# Side-chain replacements in a minibinder against a ubiquitin-like domain

The target is a bacterial ubiquitin-like domain-containing protein.

Target sequence: MRNIEPLDITATDVTGQNVVNVNALDREMTVRELLESLVPRMRLPPMGNGGRPLTYQARLEREGRHLHSSEVVGEALQTSDRIMLQPTIEAGGC

Starting binder: PSLYELAKRLRELNEKGKVDLDEFKKISKEIEKSLKRLGYSENFINYAVKMMKKRIKEIEKEQQ

Predicted structure:
């Protein structure tokens, strides 16, 4: 598998107005690692109420599901996929 | 409609050659209400509202 096509995706937010194209993703990274890099790149707010960090999740449009943070990017995503980033509900949601 | 459907509709409005501004504003308000109902943090809701208001201003300028 030496000649694998690049994994390119689009990340958006809940408004659809913040769009980042990510090229040549490292197929071995986890979704958690991907989101940790995307949050600052997209200038998403890092903190919520009371100064507590926001935890972001991604929804994969092709499959209509949320990605688990431990999934491997090369296994979960295909080139031209679109993901939407949003915080998990943090306040009294427990 | 779900937050995901609202976000998709708003994105798709942007992808048309001429944006239906009244519909964009309507869906933007629905997204804000949905975020509040779902319990998102004030910081995140303020971010989302700012992004949608910025786009509305851009559309208004383009379509004057």

All structures here are computed rather than measured, as is each verdict on whether binding improves, weakens or holds.

## The helices around target residues D13 to N18

The first mutant, A7V+Y47L, is a far poorer predicted binder than the starting design, which serves as the template. On binder helix 3, Y47 hydrogen-bonds to target D13 and N18 and rests against L44 and P45. Leucine keeps only the P45 contact. That loss probably outweighs the new contact between V7, on helix 1, and target M84, though valine may share the blame.

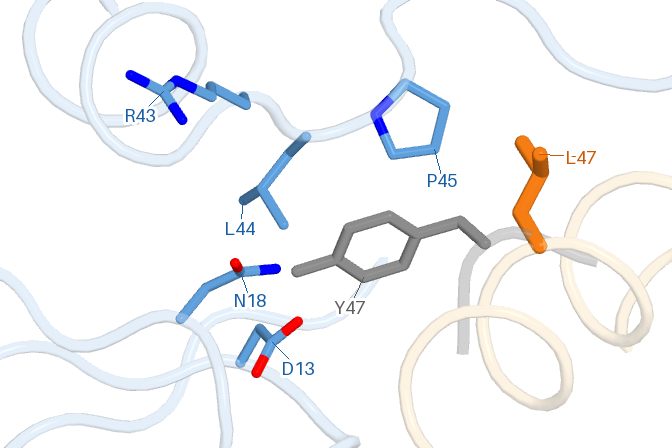
Y47L beside target D13, N18, L44 and P45, with the old side chain gray, the new one orange and target residues blue. Each close-up shows one of several predicted models, with close polar atoms joined by dashes; the text counts only contacts that most of the models share.

K8P+L35M is predicted to be tolerated, without a gain, so the template stays. Binder position 8 only grazes target E61 as either lysine or proline. On helix 2, methionine meets target V14 more lightly than leucine does, but may preserve enough hydrophobic character there.

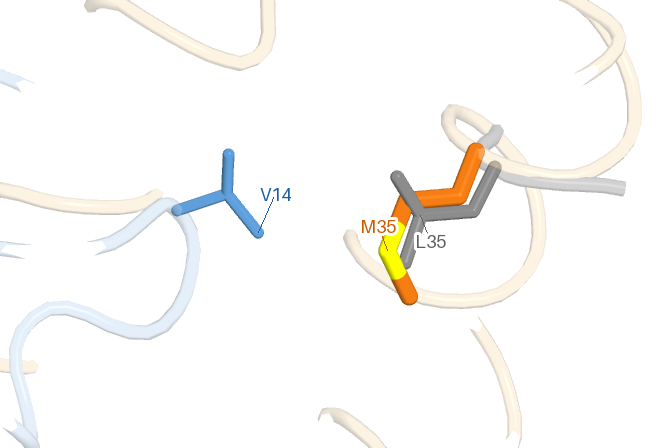
L35M beside target V14.

A7R+E15Y scores about level with the template and is not kept. Where alanine touches just target V14, arginine adds a salt bridge to E61, hydrogen bonds to T12 and the D13 backbone, and wider packing. Binder position 15 makes no lasting contact either way. The cost of immobilizing and desolvating arginine may cancel what it gains.

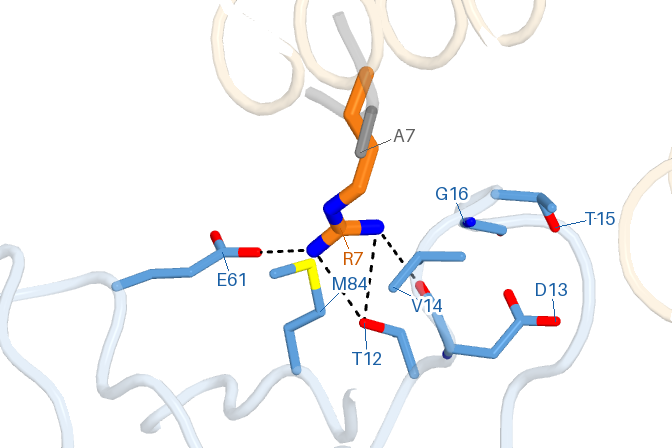
A7R among target T12, D13, V14, E61 and M84.

For L10K+E15A, the predicted effect is neutral, leaving the template unchanged. Lysine on helix 1 turns leucine's faint contacts into hydrogen bonds with target Q17 and the T15 backbone, while binder position 15 remains unengaged. However, binder N14 loses its own bond to target Q17, suggesting an even trade.

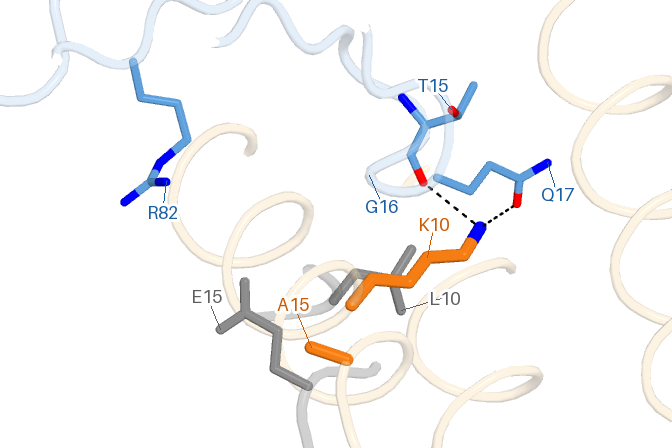
L10K+E15A with target T15, G16, Q17 and R82.

A7I+A48I is far inferior by the score. Binder I7 touches target V14 as alanine does, and I48 on helix 3 presses against target T15, which A48 only skims. Binder N14 loses its bond to target Q17. One or both branched side chains may be too bulky for the helices to settle closely.

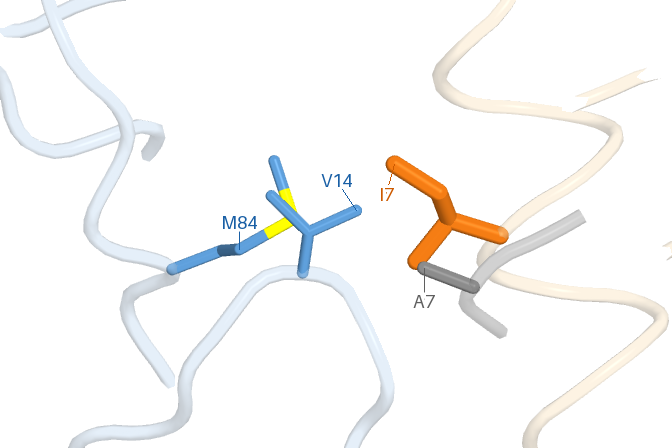
A7I near target V14 and M84.

L35F+A48I is predicted to be severely damaging. Phenylalanine retains leucine's contact with target V14, and isoleucine lies against V14 and T15, but binder Y47 and M51 both lose hold of target N18. Two heavy losses now share A48I, hinting that bulk there displaces helix 3, although neither isolates it.

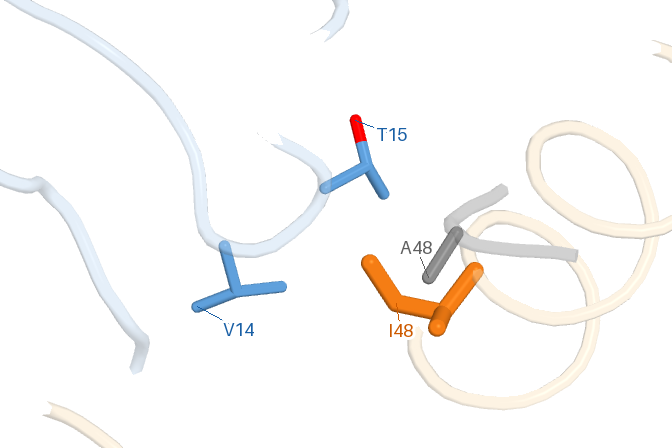
A48I next to target V14 and T15.

## The binder loop and the start of helix 3

Y40N+A48S is a better predicted binder and becomes the template. In the loop, asparagine keeps the contact with target I89 but gives up tyrosine's hydrogen bond to Q86 and its packing against P87. Binder S48 stays small, just brushing target V14 and T15. The contacts, which diminish overall, do not explain the gain.

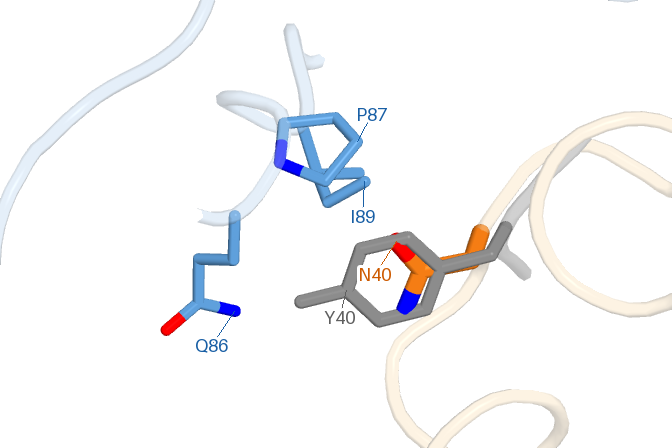
Y40N alongside target Q86, P87 and I89.

With N14D+N43S, the predicted effect is positive, and both replacements join the template. Binder D14 keeps the hydrogen bond to target Q17, and its charged carboxylate may be a stronger acceptor. Early in helix 3, S43 still bonds to the target's M47 backbone but sheds asparagine's contacts with G48 and N49. Either replacement could be responsible.

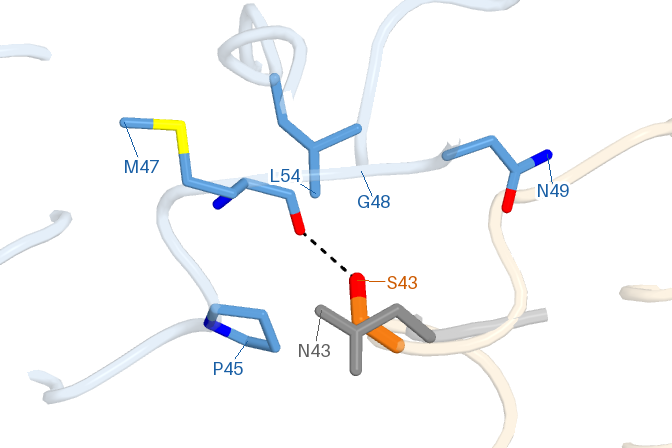
N43S by target M47, G48 and N49.

G39S+E42K is inferior to this template by the score. Serine loses glycine's glancing contact with target I89, while K42 retains the backbone hydrogen bond to target N49. Such small shifts explain little. The loop may need glycine's flexibility, or the start of helix 3 may prefer a negative charge, as helix N-termini often do.

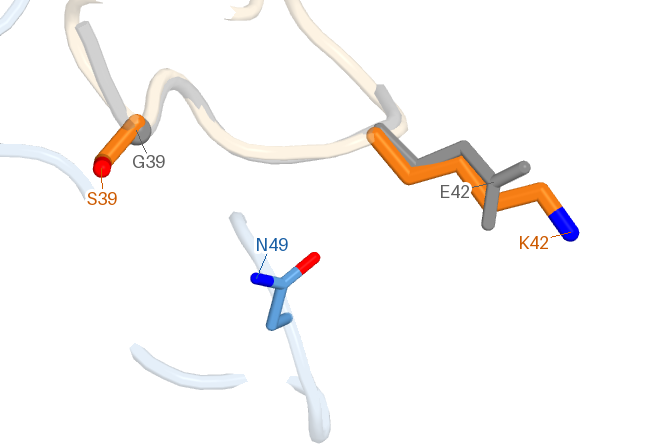
G39S+E42K near target N49.

## The helical face across the target's strands and V14 loop

The predicted effect of R11S+S48D is strongly negative. No reliable bound structure emerges, so only the template's contacts offer clues. Serine is probably too short to replace binder R11 against target R82, and cannot reproduce its salt bridge to E61. Aspartate would also place a charge near the target's hydrophobic V14.

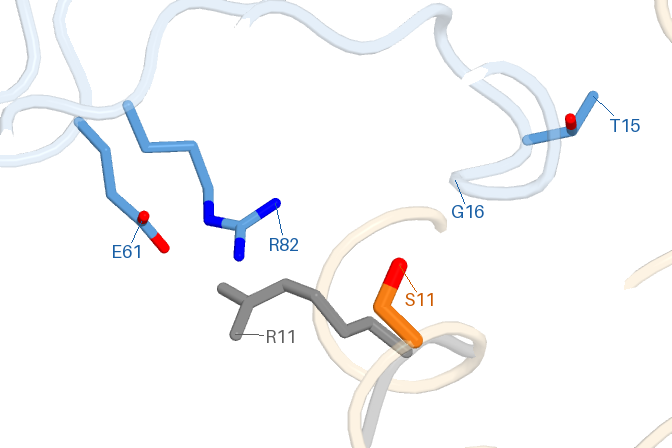
R11S laid onto the template's pose, with target T15, G16, E61 and R82.

N40H+S48W makes a much poorer predicted binder, whose placement on the target is uncertain. In the template, N40 touches target I89 and S48 sits close to target V14 and T15. Crowding by tryptophan would fit the isoleucine results at position 48, but histidine may contribute too.

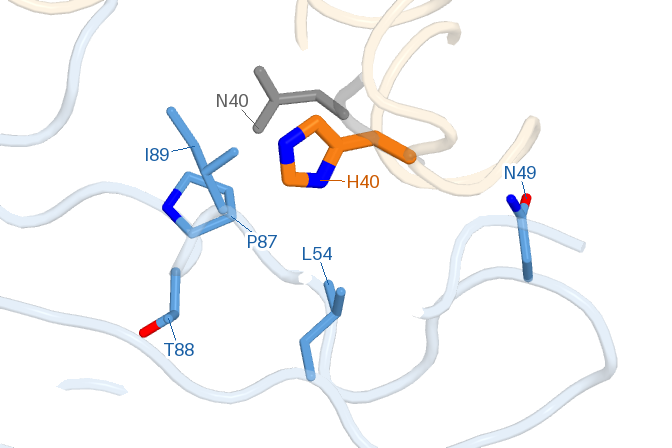
N40H with target N49, L54, P87 and I89.

A7W+Y47P is predicted to be highly damaging, and its binding geometry is unresolved. Proline lacks the hydroxyl that Y47 offers target D13 and N18, and may distort helix 3. Tryptophan could crowd target V14 and M84, which A7 lightly touches, in a way that the flexible arginine tolerated earlier does not.

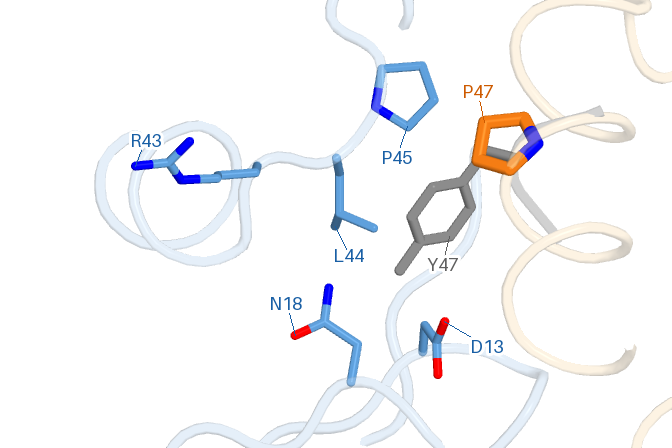
Y47P overlaid on the template's pose, near target D13, N18, L44 and P45.

By the score, R11H+L35A is greatly inferior, and it yields no dependable model of the complex. Histidine, shorter than arginine and mostly uncharged, is unlikely to sustain the salt bridge to target E61. Alanine removes much of the hydrophobic surface that binder L35 presents to target V14.

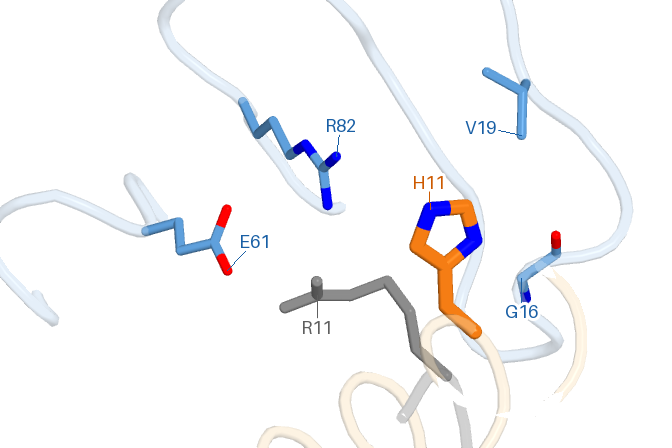
R11H near target G16, V19, E61 and R82.

## The patches at target H66 and Q17

Y4H+L35R has a large negative predicted effect, leaving the bound arrangement in doubt. On the template's helix 1, Y4 lies against target R59, H66, M84 and Q86 and hydrogen-bonds to H66 and Q86. Histidine may not span this patch, while arginine brings a charge to the nonpolar contact with target V14.

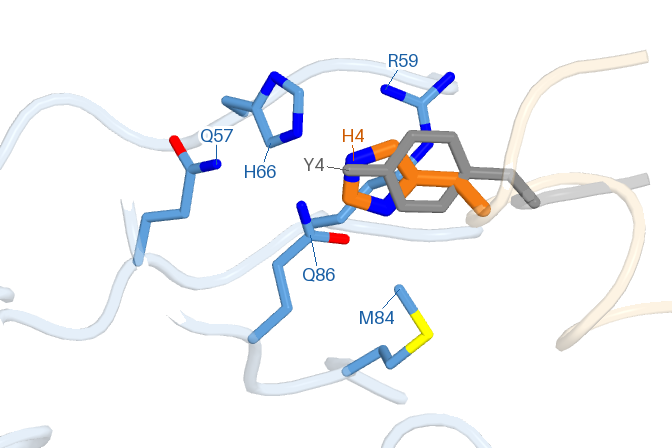
Y4H among target R59, H66, M84 and Q86.

Y4F+D14N is a poorer predicted binder than the template. Phenylalanine keeps a ring against target R59 and M84 and also meets E61, but the bonds to H66 and Q86 disappear with the hydroxyl. Binder N14 still bonds to target Q17. The missing hydroxyl is a plausible cause, though losing the charge of binder D14 could also matter.

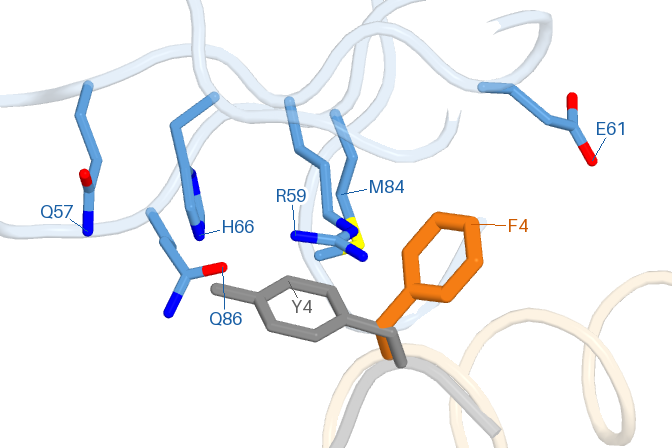
Y4F with target R59, E61, H66, M84 and Q86.

D14Y+M51H is predicted to be very damaging. Tyrosine gives up aspartate's hydrogen bond to target Q17. On helix 3, methionine stretches across target T15, Q17 and N18, whereas the more rigid, polar histidine reaches only N18. New hydrogen bonds from binder R55 to target Q17 apparently cannot compensate.

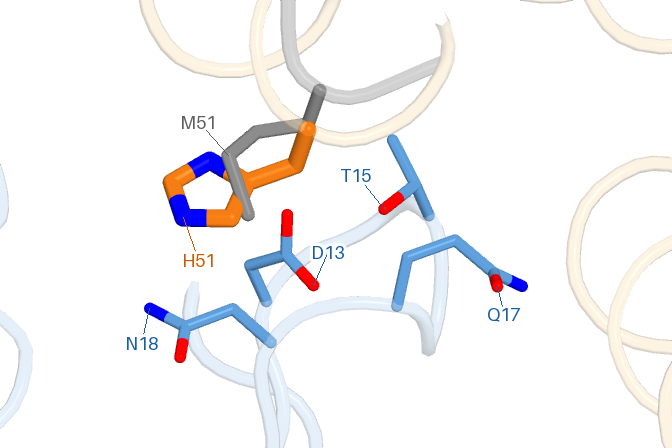
M51H beside target D13, T15, Q17 and N18.

## The whole interface

The best design is the final template, N14D+Y40N+N43S+A48S, a better predicted binder than the start, with a confidently modelled interface.

Final binder: PSLYELAKRLRELDEKGKVDLDEFKKISKEIEKSLKRLGNSESFINYSVKMMKKRIKEIEKEQQ

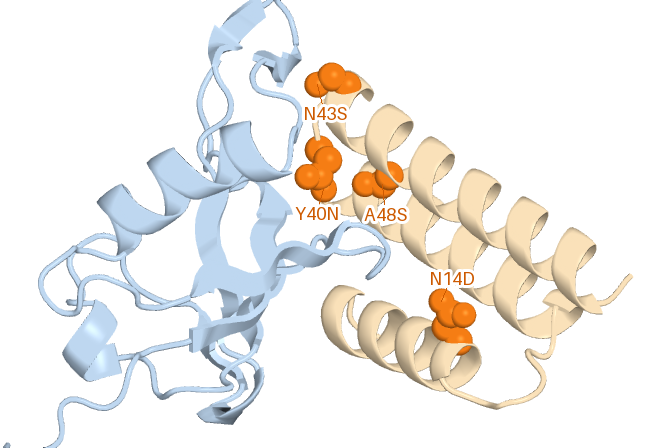
The final complex, with the target pale blue, the binder pale orange and the side chains of N14D+Y40N+N43S+A48S as orange spheres.

Because every mutant pairs two replacements, preferences at single positions remain inferences. The predictions favor tyrosines that both pack and hydrogen-bond: binder Y4 at target H66 and Q86, and binder Y47 at target D13 and N18. They also favor arginine at binder position 11 opposite target E61, and a compact acceptor at position 14 for target Q17. Hydrophobic binder residues complete the face, with L35 and the unvaried F44 on target V14, and M51 along target T15, Q17 and N18.

Around the binder loop, the favored combination is G39, N40, E42 and S43, while position 48 appears to need a small residue such as alanine or serine. The predictions discourage bulk or charge at 48, β-branched or large aromatic residues at 7, and departures from leucine or methionine at 35. Extra contacts alone do not ensure better predicted binding: both improving mutants lose some while keeping the central ones.